# Fitting a nanobody to a charged surface on an acetyltransferase

A protein surface that mixes exposed backbone with scattered charges poses a chemical problem. Water already serves these polar groups well, so a binder that covers them has to offer suitable partners in return. Here the surface belongs to a Cytophagales 2,3,4,5-tetrahydropyridine-2,6-dicarboxylate N-acetyltransferase, possibly just one domain of it, and the binder is a nanobody. All structures and binding changes are computed, and none is measured in the lab.

Target sequence: MYIYGASGHGRVIIDLIESFEKIHGIFDDNPEKQEILGYPVLGAIPNHFIFKSSLFIAIGDNATRRRIALDLEDRVRFANIIHDSAIFSKRAYLGSGCVVMEGAIVKVNSTLGDQVIVNTGASIDHDCNIGDYVHIAPQATLCGGINVGEGSLIGANAIILPGVQIGKWCTVGAGSIVHQDIPDGHKWIGNKVMPQPVPMVVGK

Starting nanobody: QVQLVESGGGLVQAEGSLRLSCLVSGDISNVQRMGWYRQAPGKQREFVARIWPNGFLDYADSVRGRFTISKDNSKKTLYLQMGSLQPEDTAVYYCRLQSYDTYWGQGTQVTVSS

Co-folded model of the target and the binder:
Amino acid sequence: MYIYGASGHGRVIIDLIESFEKIHGIFDDNPEKQEILGYPVLGAIPNHFIFKSSLFIAIGDNATRRRIALDLEDRVRFANIIHDSAIFSKRAYLGSGCVVMEGAIVKVNSTLGDQVIVNTGASIDHDCNIGDYVHIAPQATLCGGINVGEGSLIGANAIILPGVQIGKWCTVGAGSIVHQDIPDGHKWIGNKVMPQPVPMVVGK
Amino acid sequence: QVQLVESGGGLVQAEGSLRLSCLVSGDISNVQRMGWYRQAPGKQREFVARIWPNGFLDYADSVRGRFTISKDNSKKTLYLQMGSLQPEDTAVYYCRLQSYDTYWGQGTQVTVSS
């Protein structure tokens, strides 16, 4: 397996796979990156480089991961990574270039597109459809019947209630509770806190 | 080995309709999704429509409401029904099958005249 990306997400991916996969080479466009976790960084991918193995794009930013994937899709097969501690239903589906991290859960009849990140401890319940280049951040919880459009980021520890439709290139803020649809290109920030009735103490 | 053969392209006037077919042959035991892509001259290949094994369908915004993807498993054929065609839809249309490997057809030309 080749790896593209020698930053923080690159360290996570290397740490995740190095006991199970031979790492043939690690690329990054930044010439100042020479080494990562004891592996040499080979610089940018040469225009005529011949891949002997699959490639994994270890880039957290969704738009950047998409750009690189589109540039390389005709030159290499993109690997999927599902960690042994993840629970990926035998009746769920995924595209190519996805990672399903430690403790993540993907349940029955859900689909993941291409280049999806299901981060540490995140859960995707039944009948969800996750678009290409989506990032489901650590500990996010998607209830059943949810759709998430291409490129969207579901922030760490966010909770998406059943049946919610999230558009393309949206951002759900960390810790949010989302109970309404989000149109394309929008963000949802903060928690909805309902006032509790407080017993009135009448003075007077 | 999987092979994909597109047919049904041609010249059509604006507001017209075409139905593209993609005949799939070979071992398809691990198919994860099937779809249509298109490439206009001088542009990058772009997504058009996709069908998942669970029946979920998704479409590019530019074709939503005008195009319909479907499949017939008994005939091993993927379809794209294209309605309300516009000159901007002019492109080579490719069938794509995704399994462990990605397979592309040779493409079929669609030309929409004004």
């Amino acid at each position: 397996m080749y790896i593209y990306g020698a930053s923080g997400h690159g360290r996570v991916i290397i740490d995740l796979i190095e006991s199970f996969e031979k790492i043939h080479g690690i690329f990054d466009d930044n010439p100042e990156k020479q080494e990562i976790l004891g592996y040499p960084v080979l610089g940018a991918i040469p225009n005529h480089f011949i891949f002997k193995s699959s490639l994994f794009i270890a880039i957290g930013d969704n738009a950047t991961r998409r750009r690189i994937a589109l540039d390389l899709e005709d030159r290499v097969r993109f690997a999927n990574i599902i960690h042994d501690s993840a629970i990926f239903s035998k009746r769920a589906y995924l595209g190519s270039g996805c990672v399903v991290m430690e403790g993540a859960i993907v349940k029955v009849n859900s689909t993941l597109g291409d280049q999806v990140i299901v981060n540490t401890g995140a859960s995707i319940d039944h009948d969800c459809n996750i678009g290409d280049y989506v990032h489901i951040a650590p500990q996010a919880t998607l209830c059943g019947g949810i759709n998430v459009g291409e490129g969207s980021l579901i922030g760490a520890n966010a909770i998406i209630l059943p049946g919610v439709q999230i558009g393309k290139w949206c951002t759900v803020g960390a810790g949010s509770i989302v109970h309404q649809d989000i149109p394309d290109g929008h963000k949802w920030i903060g928690n909805k806190v309902m006032p509790q009735p407080v017993p009135m103490v009448v003075g007077k | 080995q999987v092979q994909l053969v597109e047919s049904g392209g041609g010249l059509v006037q604006a507001e017209g309709s075409l139905r593209l077919s993609c005949l799939v042959s070979g071992d398809i035991s691990n198919v994860q999704r099937m779809g249509w892509y298109r490439q206009a001259p001088g542009k990058q290949r772009e997504f058009v429509a996709r069908i998942w094994p669970n029946g979920f369908l998704d479409y590019a915004d530019s074709v939503r409401g005008r195009f319909t993807i479907s499949k017939d498993n008994s005939k091993k054929t993927l379809y794209l029904q294209m309605g309300s065609l516009q000159p901007e839809d002019t492109a080579v249309y490719y069938c794509r099958l995704q399994s462990y490997d990605t397979y592309w057809g040779q493409g079929t030309q669609v030309t929409v005249s004004s």

Numbering is sequential along each chain, with no antibody scheme applied. Edits always refer to the nanobody, and each candidate is built from the running best and compared with it.

At the start, the nanobody's W52 lies across target T111, L112 and G113. Around it, nanobody R33, R50, D61 and D101 form salt bridges with target D114, D132, K168 and R77, respectively.

## CDR2 and its neighbours

The first candidate, Q32P/R50I, is predicted to bind far worse. CDR1's Q32 only grazes target Y93 and L94, while CDR2's R50 pairs with target D132. Isoleucine cannot keep that salt bridge, and proline restricts the backbone. The variant has no reliable placement on the target, so neither edit can be singled out.

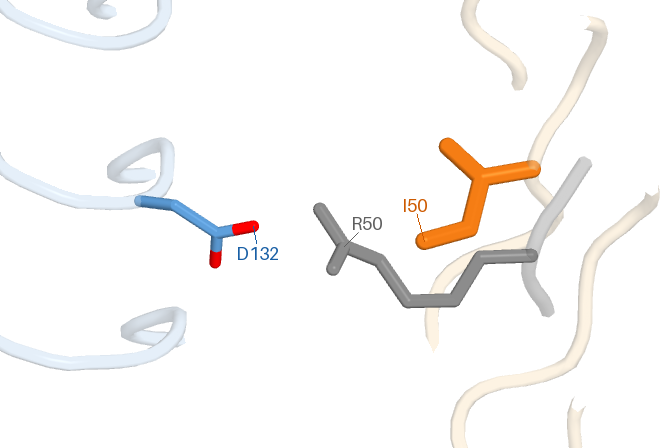
R50I beside target D132, with the old side chain in gray, the new one in orange and target residues in blue. The close-ups each come from a single predicted structure, whose polar contacts are dashed; some don't hold up in repeat predictions, and the text doesn't count them.

R50N/N54S brings a large predicted loss. The charge facing target D132 goes, as does a CDR2 amide that touches target T111 and hydrogen-bonds to N129 and the backbone of N109. Serine may be too short for that job, though the binding geometry is too uncertain to tell.

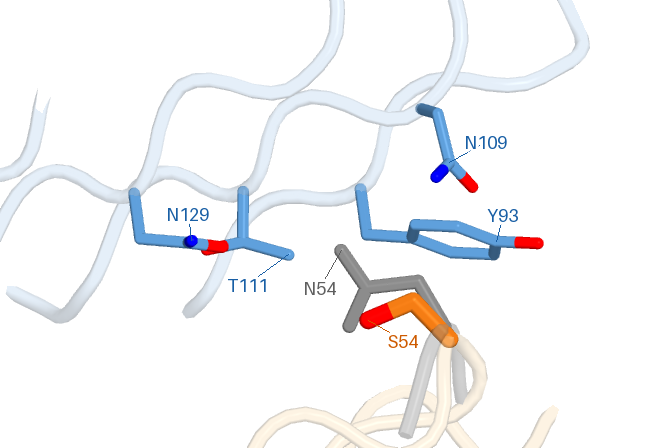
N54S laid onto the earlier design's pose, with target Y93, N109, T111 and N129.

With P53L/F56Y/Y59N, predicted binding is much weaker. In the running best, CDR2's P53 rests against target Y93, F56 against target N129 and N147, and Y59 just reaches target K168. Replacing proline could reshape the loop, but no dependable complex emerges to show it.

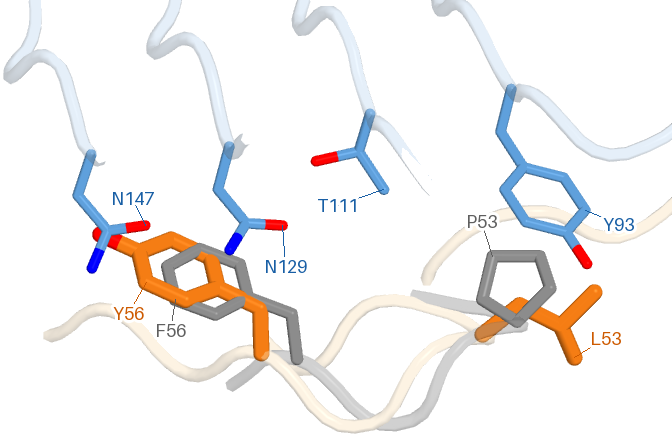
F56Y and P53L among target Y93, T111, N129 and N147.

N54D/Y100M is expected to hurt badly, and its position on the target is unresolved. Aspartate lacks the side-chain hydrogen-bond donor that N54 offers near target N109 and N129. In CDR3, methionine gives up the ring and hydroxyl with which Y100 engages target R77. Either could matter.

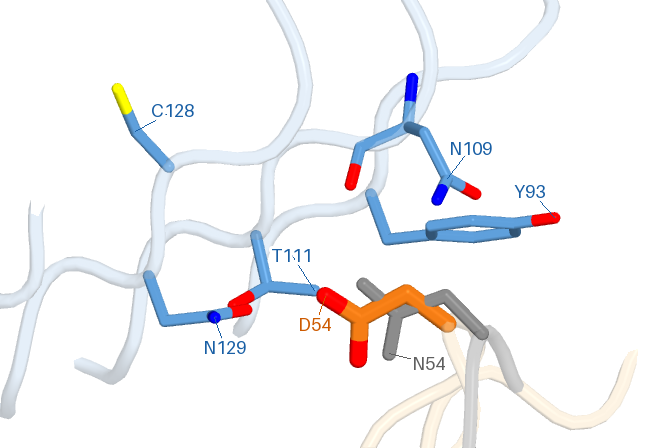
N54D laid onto the earlier design's pose, with target Y93, N109, T111, C128 and N129.

R50F/F56Y gives a predicted gain and becomes the running best. F50 trades the salt bridge with target D132 for a faint touch, and Y56 keeps the old contacts with target N129 and N147. Elsewhere, the nanobody's Q32 gains a hydrogen bond to the backbone of target L94, and W52 extends onto target Y93 and L94. A closer fit along that strand may outweigh the lost charge pair.

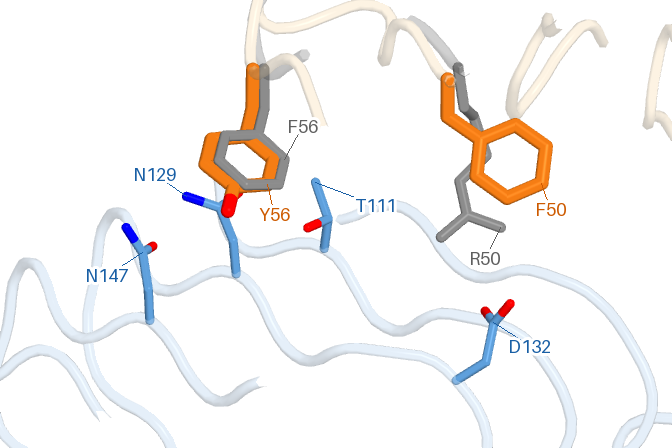
F56Y and R50F with target T111, N129, D132 and N147.

## CDR3 and the strand around target G95

The predicted effect of R96L/Y100F is strongly negative, and the pose becomes unreliable. By now the nanobody's Y100 hardly reaches target R77, whereas R96 forms a salt bridge with target D114. Losing that bridge is the more obvious suspect, though the edits are not tested apart.

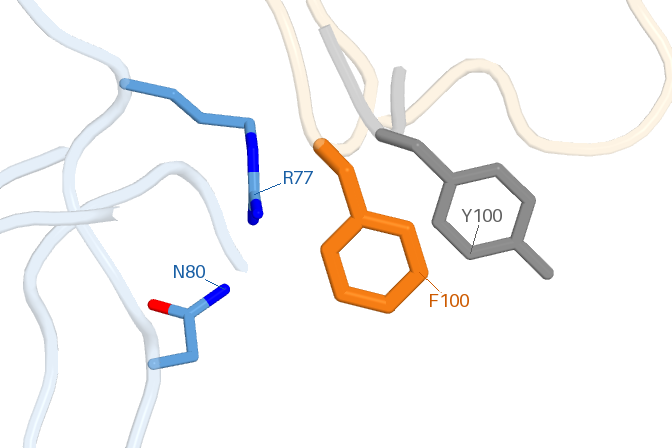
Y100F laid onto the earlier design's pose, near target R77 and N80.

For Y59W/Q98Y, the predicted loss is large, with no trustworthy complex. Nanobody Y59 only brushes target K168, but Q98 sits against target G95 and hydrogen-bonds to D114. Both replacements add bulk, and a rigid ring may fit poorly where a flexible amide lies so close to the target's backbone.

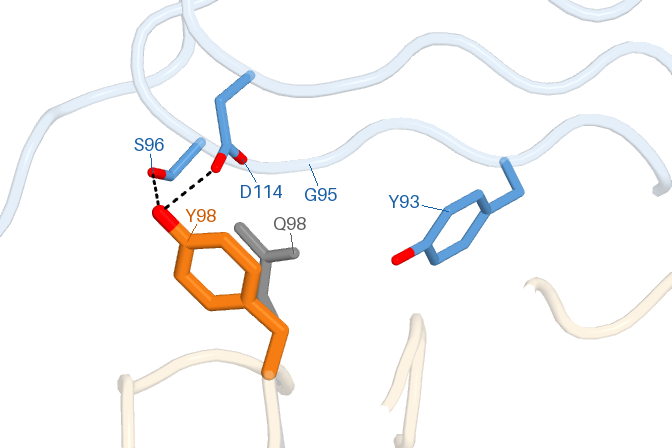
Q98Y beside target Y93, G95, S96 and D114.

F50R/W52Y/Q98L is predicted to bind much worse and finds no settled pose. Arginine returns opposite target D132, but leucine cannot make Q98's hydrogen bond to target D114. Tyrosine also offers less surface than W52, which spans target Y93, L94, T111, L112 and G113. These losses plausibly outweigh anything the arginine brings.

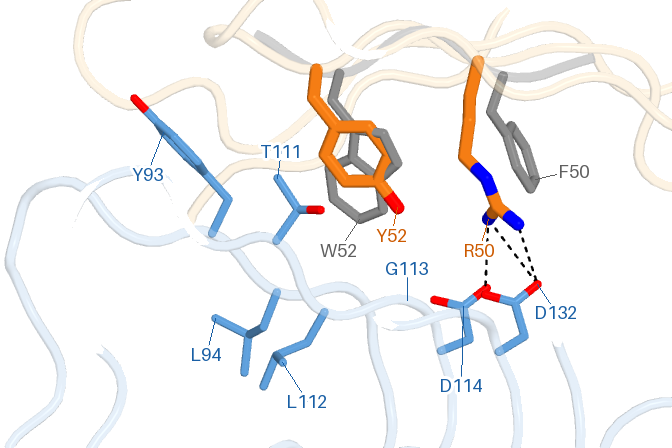
W52Y and F50R with target Y93, L94, T111, L112, G113, D114 and D132.

## The CDR2 flank near target N129

Y56F/L57I is expected to help, and both edits carry forward. The restored F56 touches target N129 and N147 just as tyrosine does, and position 57 makes no lasting contact with either side chain. Framework Q44 newly meets the target's terminal K204, but the contacts do not really explain the gain.

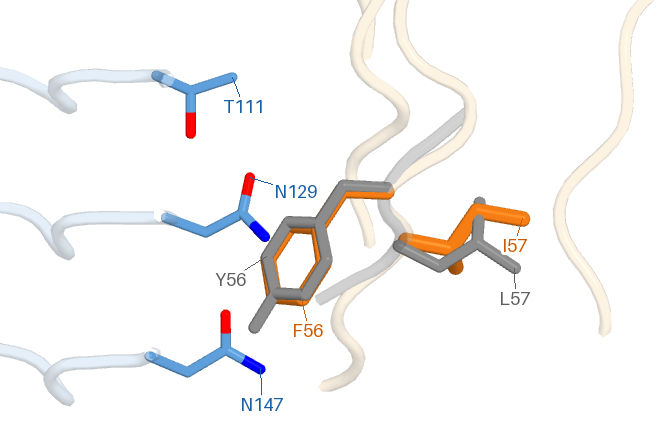
Y56F and L57I near target T111, N129 and N147.

## The loops facing target Y93 and D114

Predicted binding is far weaker for R33S/P53A/D58E. CDR1's R33 bridges target D114 and D132 in the running best, P53 leans on target Y93, and CDR2's D58 has no regular partner. Serine cannot keep the salt bridges and alanine loosens the loop, but without a credible pose the cause stays open.

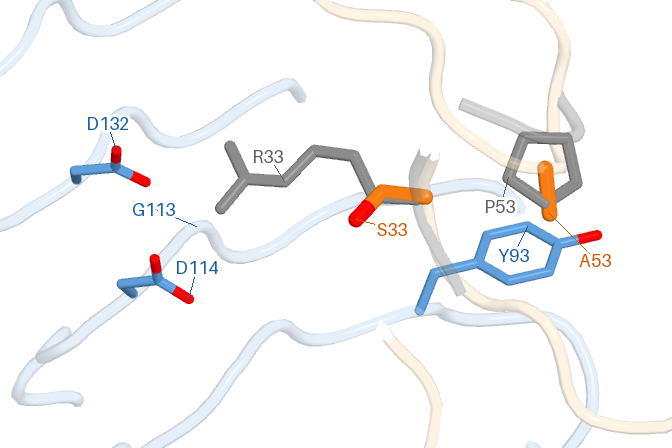
R33S and P53A laid onto the earlier design's pose, with target Y93, G113, D114 and D132.

P53A/D58E also shows a large predicted loss. This time the complex is readable: A53 still touches target Y93, and the longer E58 reaches target K168 for a new salt bridge. Nanobody N54 loses its hydrogen bond to target N129, but the contacts hardly account for so large a drop. An added salt bridge need not mean a better design.

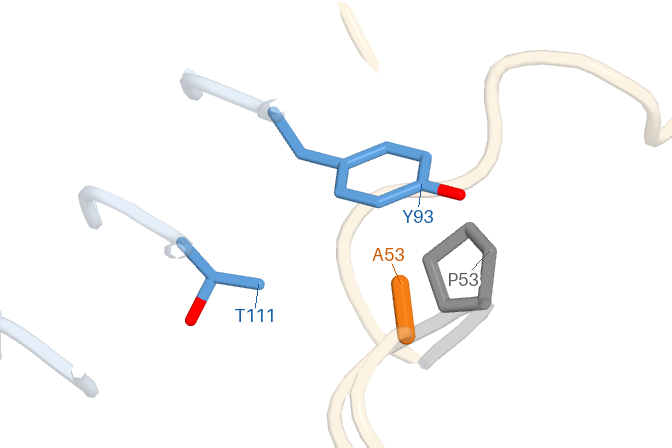
P53A beside target Y93 and T111.

R33S/P53A is predicted to bind far worse, with no convincing placement. Again it removes the salt bridges to target D114 and D132 and the proline against target Y93. D58E is therefore not needed for the loss. P53A is common to these related candidates, though it is never tested alone.

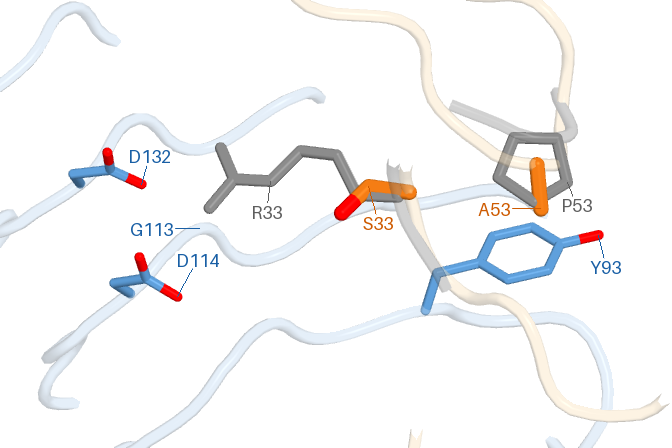
R33S and P53A laid onto the earlier design's pose, near target Y93, G113, D114 and D132.

R33S/F50R/P53G produces a large predicted gain and takes over as the running best. S33 has no steady partner, but R50 restores a salt bridge to target D132, and nanobody R96 still serves target D114. G53 only skims target Y93, against which the nanobody's Q32 now rests. Framework Q44 leaves target K204 to touch L70 and hydrogen-bond to D71, while the N54 hydrogen bond to target N129 and the F56 contact with target N147 disappear.

Unlike the earlier R33S candidates, this one supplies a replacement arginine for target D132, and glycine may let CDR2 settle differently. Both explanations are inferences, and the credit belongs to the combination.

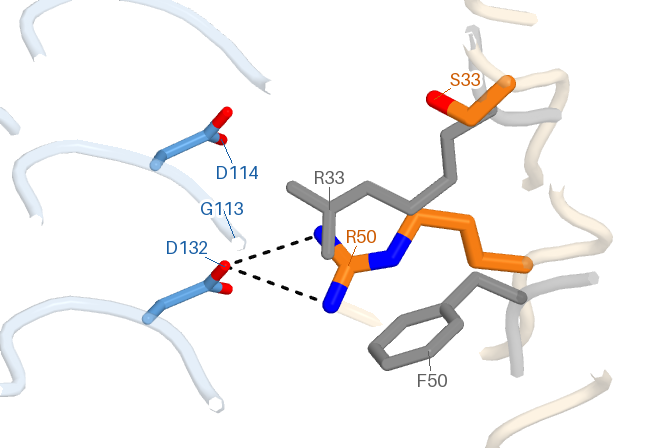
R33S and F50R with target G113, D114 and D132.

## The CDR contacts at target R77 and L94

G53D/D101Y has a negative predicted effect. D53 makes fuller contact with target Y93 than glycine does, and Y101 stays against target R77 but cannot keep D101's salt bridge. That lost pairing, or an acid pressed against an aromatic ring, could explain the decline.

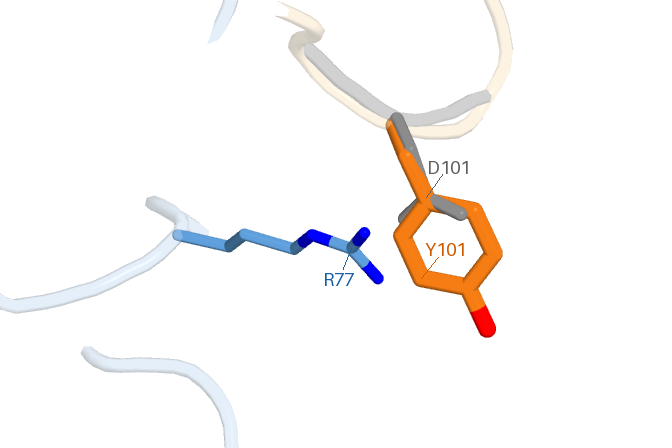
D101Y beside target R77.

Q32V/R96N is expected to hurt greatly, and the complex is no longer well defined. Nanobody Q32 lies against target Y93 and hydrogen-bonds to the L94 backbone, while R96 hydrogen-bonds to target S96 and pairs with D114. Valine has no polar side chain, and asparagine is short and uncharged. With R33 already gone, target D114 probably lacks a positive partner.

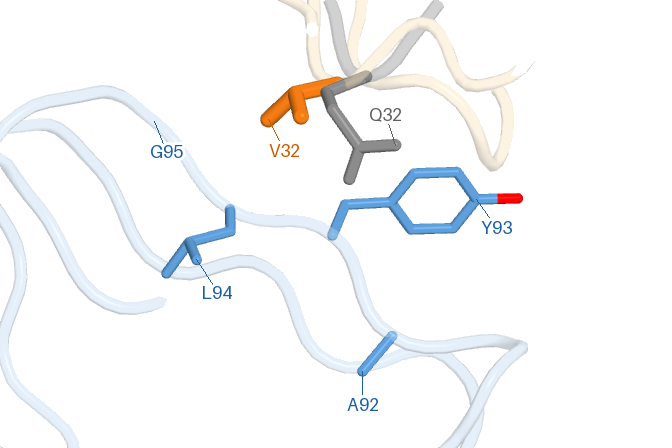
Q32V laid onto the earlier design's pose, with target A92, Y93, L94 and G95.

## What this target wants

The overall best differs from the start by R33S/P53G/L57I. It is predicted to bind far better, with a confidently modelled interface.

Final nanobody: QVQLVESGGGLVQAEGSLRLSCLVSGDISNVQSMGWYRQAPGKQREFVARIWGNGFIDYADSVRGRFTISKDNSKKTLYLQMGSLQPEDTAVYYCRLQSYDTYWGQGTQVTVSS

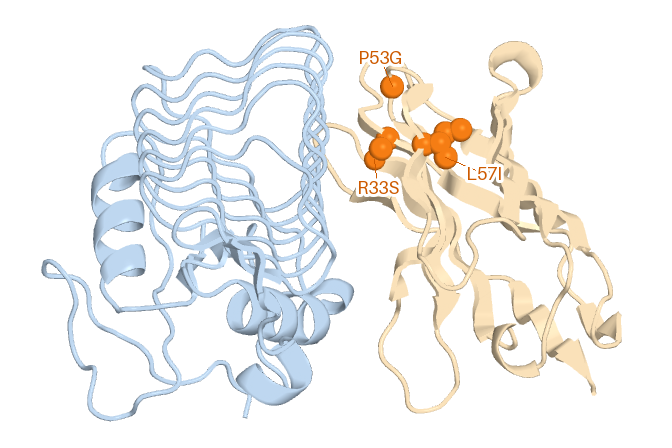
The whole final complex, with the target in pale blue, the nanobody in pale orange and side chains that differ from the start as orange spheres.

The predictions favor a broad aromatic at nanobody position 52, where tryptophan covers target Y93, L94 and T111 through G113. Amides surround it: Q32 at the target's L94 backbone, N54 at target N109, and Q98 against target G95 and S96. An aromatic at position 56 lies against target N129.

Long positive side chains meet the target's acids, with R96 at D114, R50 at D132 and framework R45 at D74. The nanobody's acids D101 and D61 answer target R77 and K168, and Q44 extends the interface to target L70 and D71. Position 50 can tolerate phenylalanine while R33 is present, but the best prediction combines R50 with small residues at 33 and 53.

The predictions argue against leaving target D114 or D132 without a nearby arginine, shrinking W52, replacing the contacting amides, removing the charge at 101, or putting alanine, leucine or aspartate at 53. Since every candidate changes several residues, these cautions rest on combinations, and any single edit may behave differently on its own.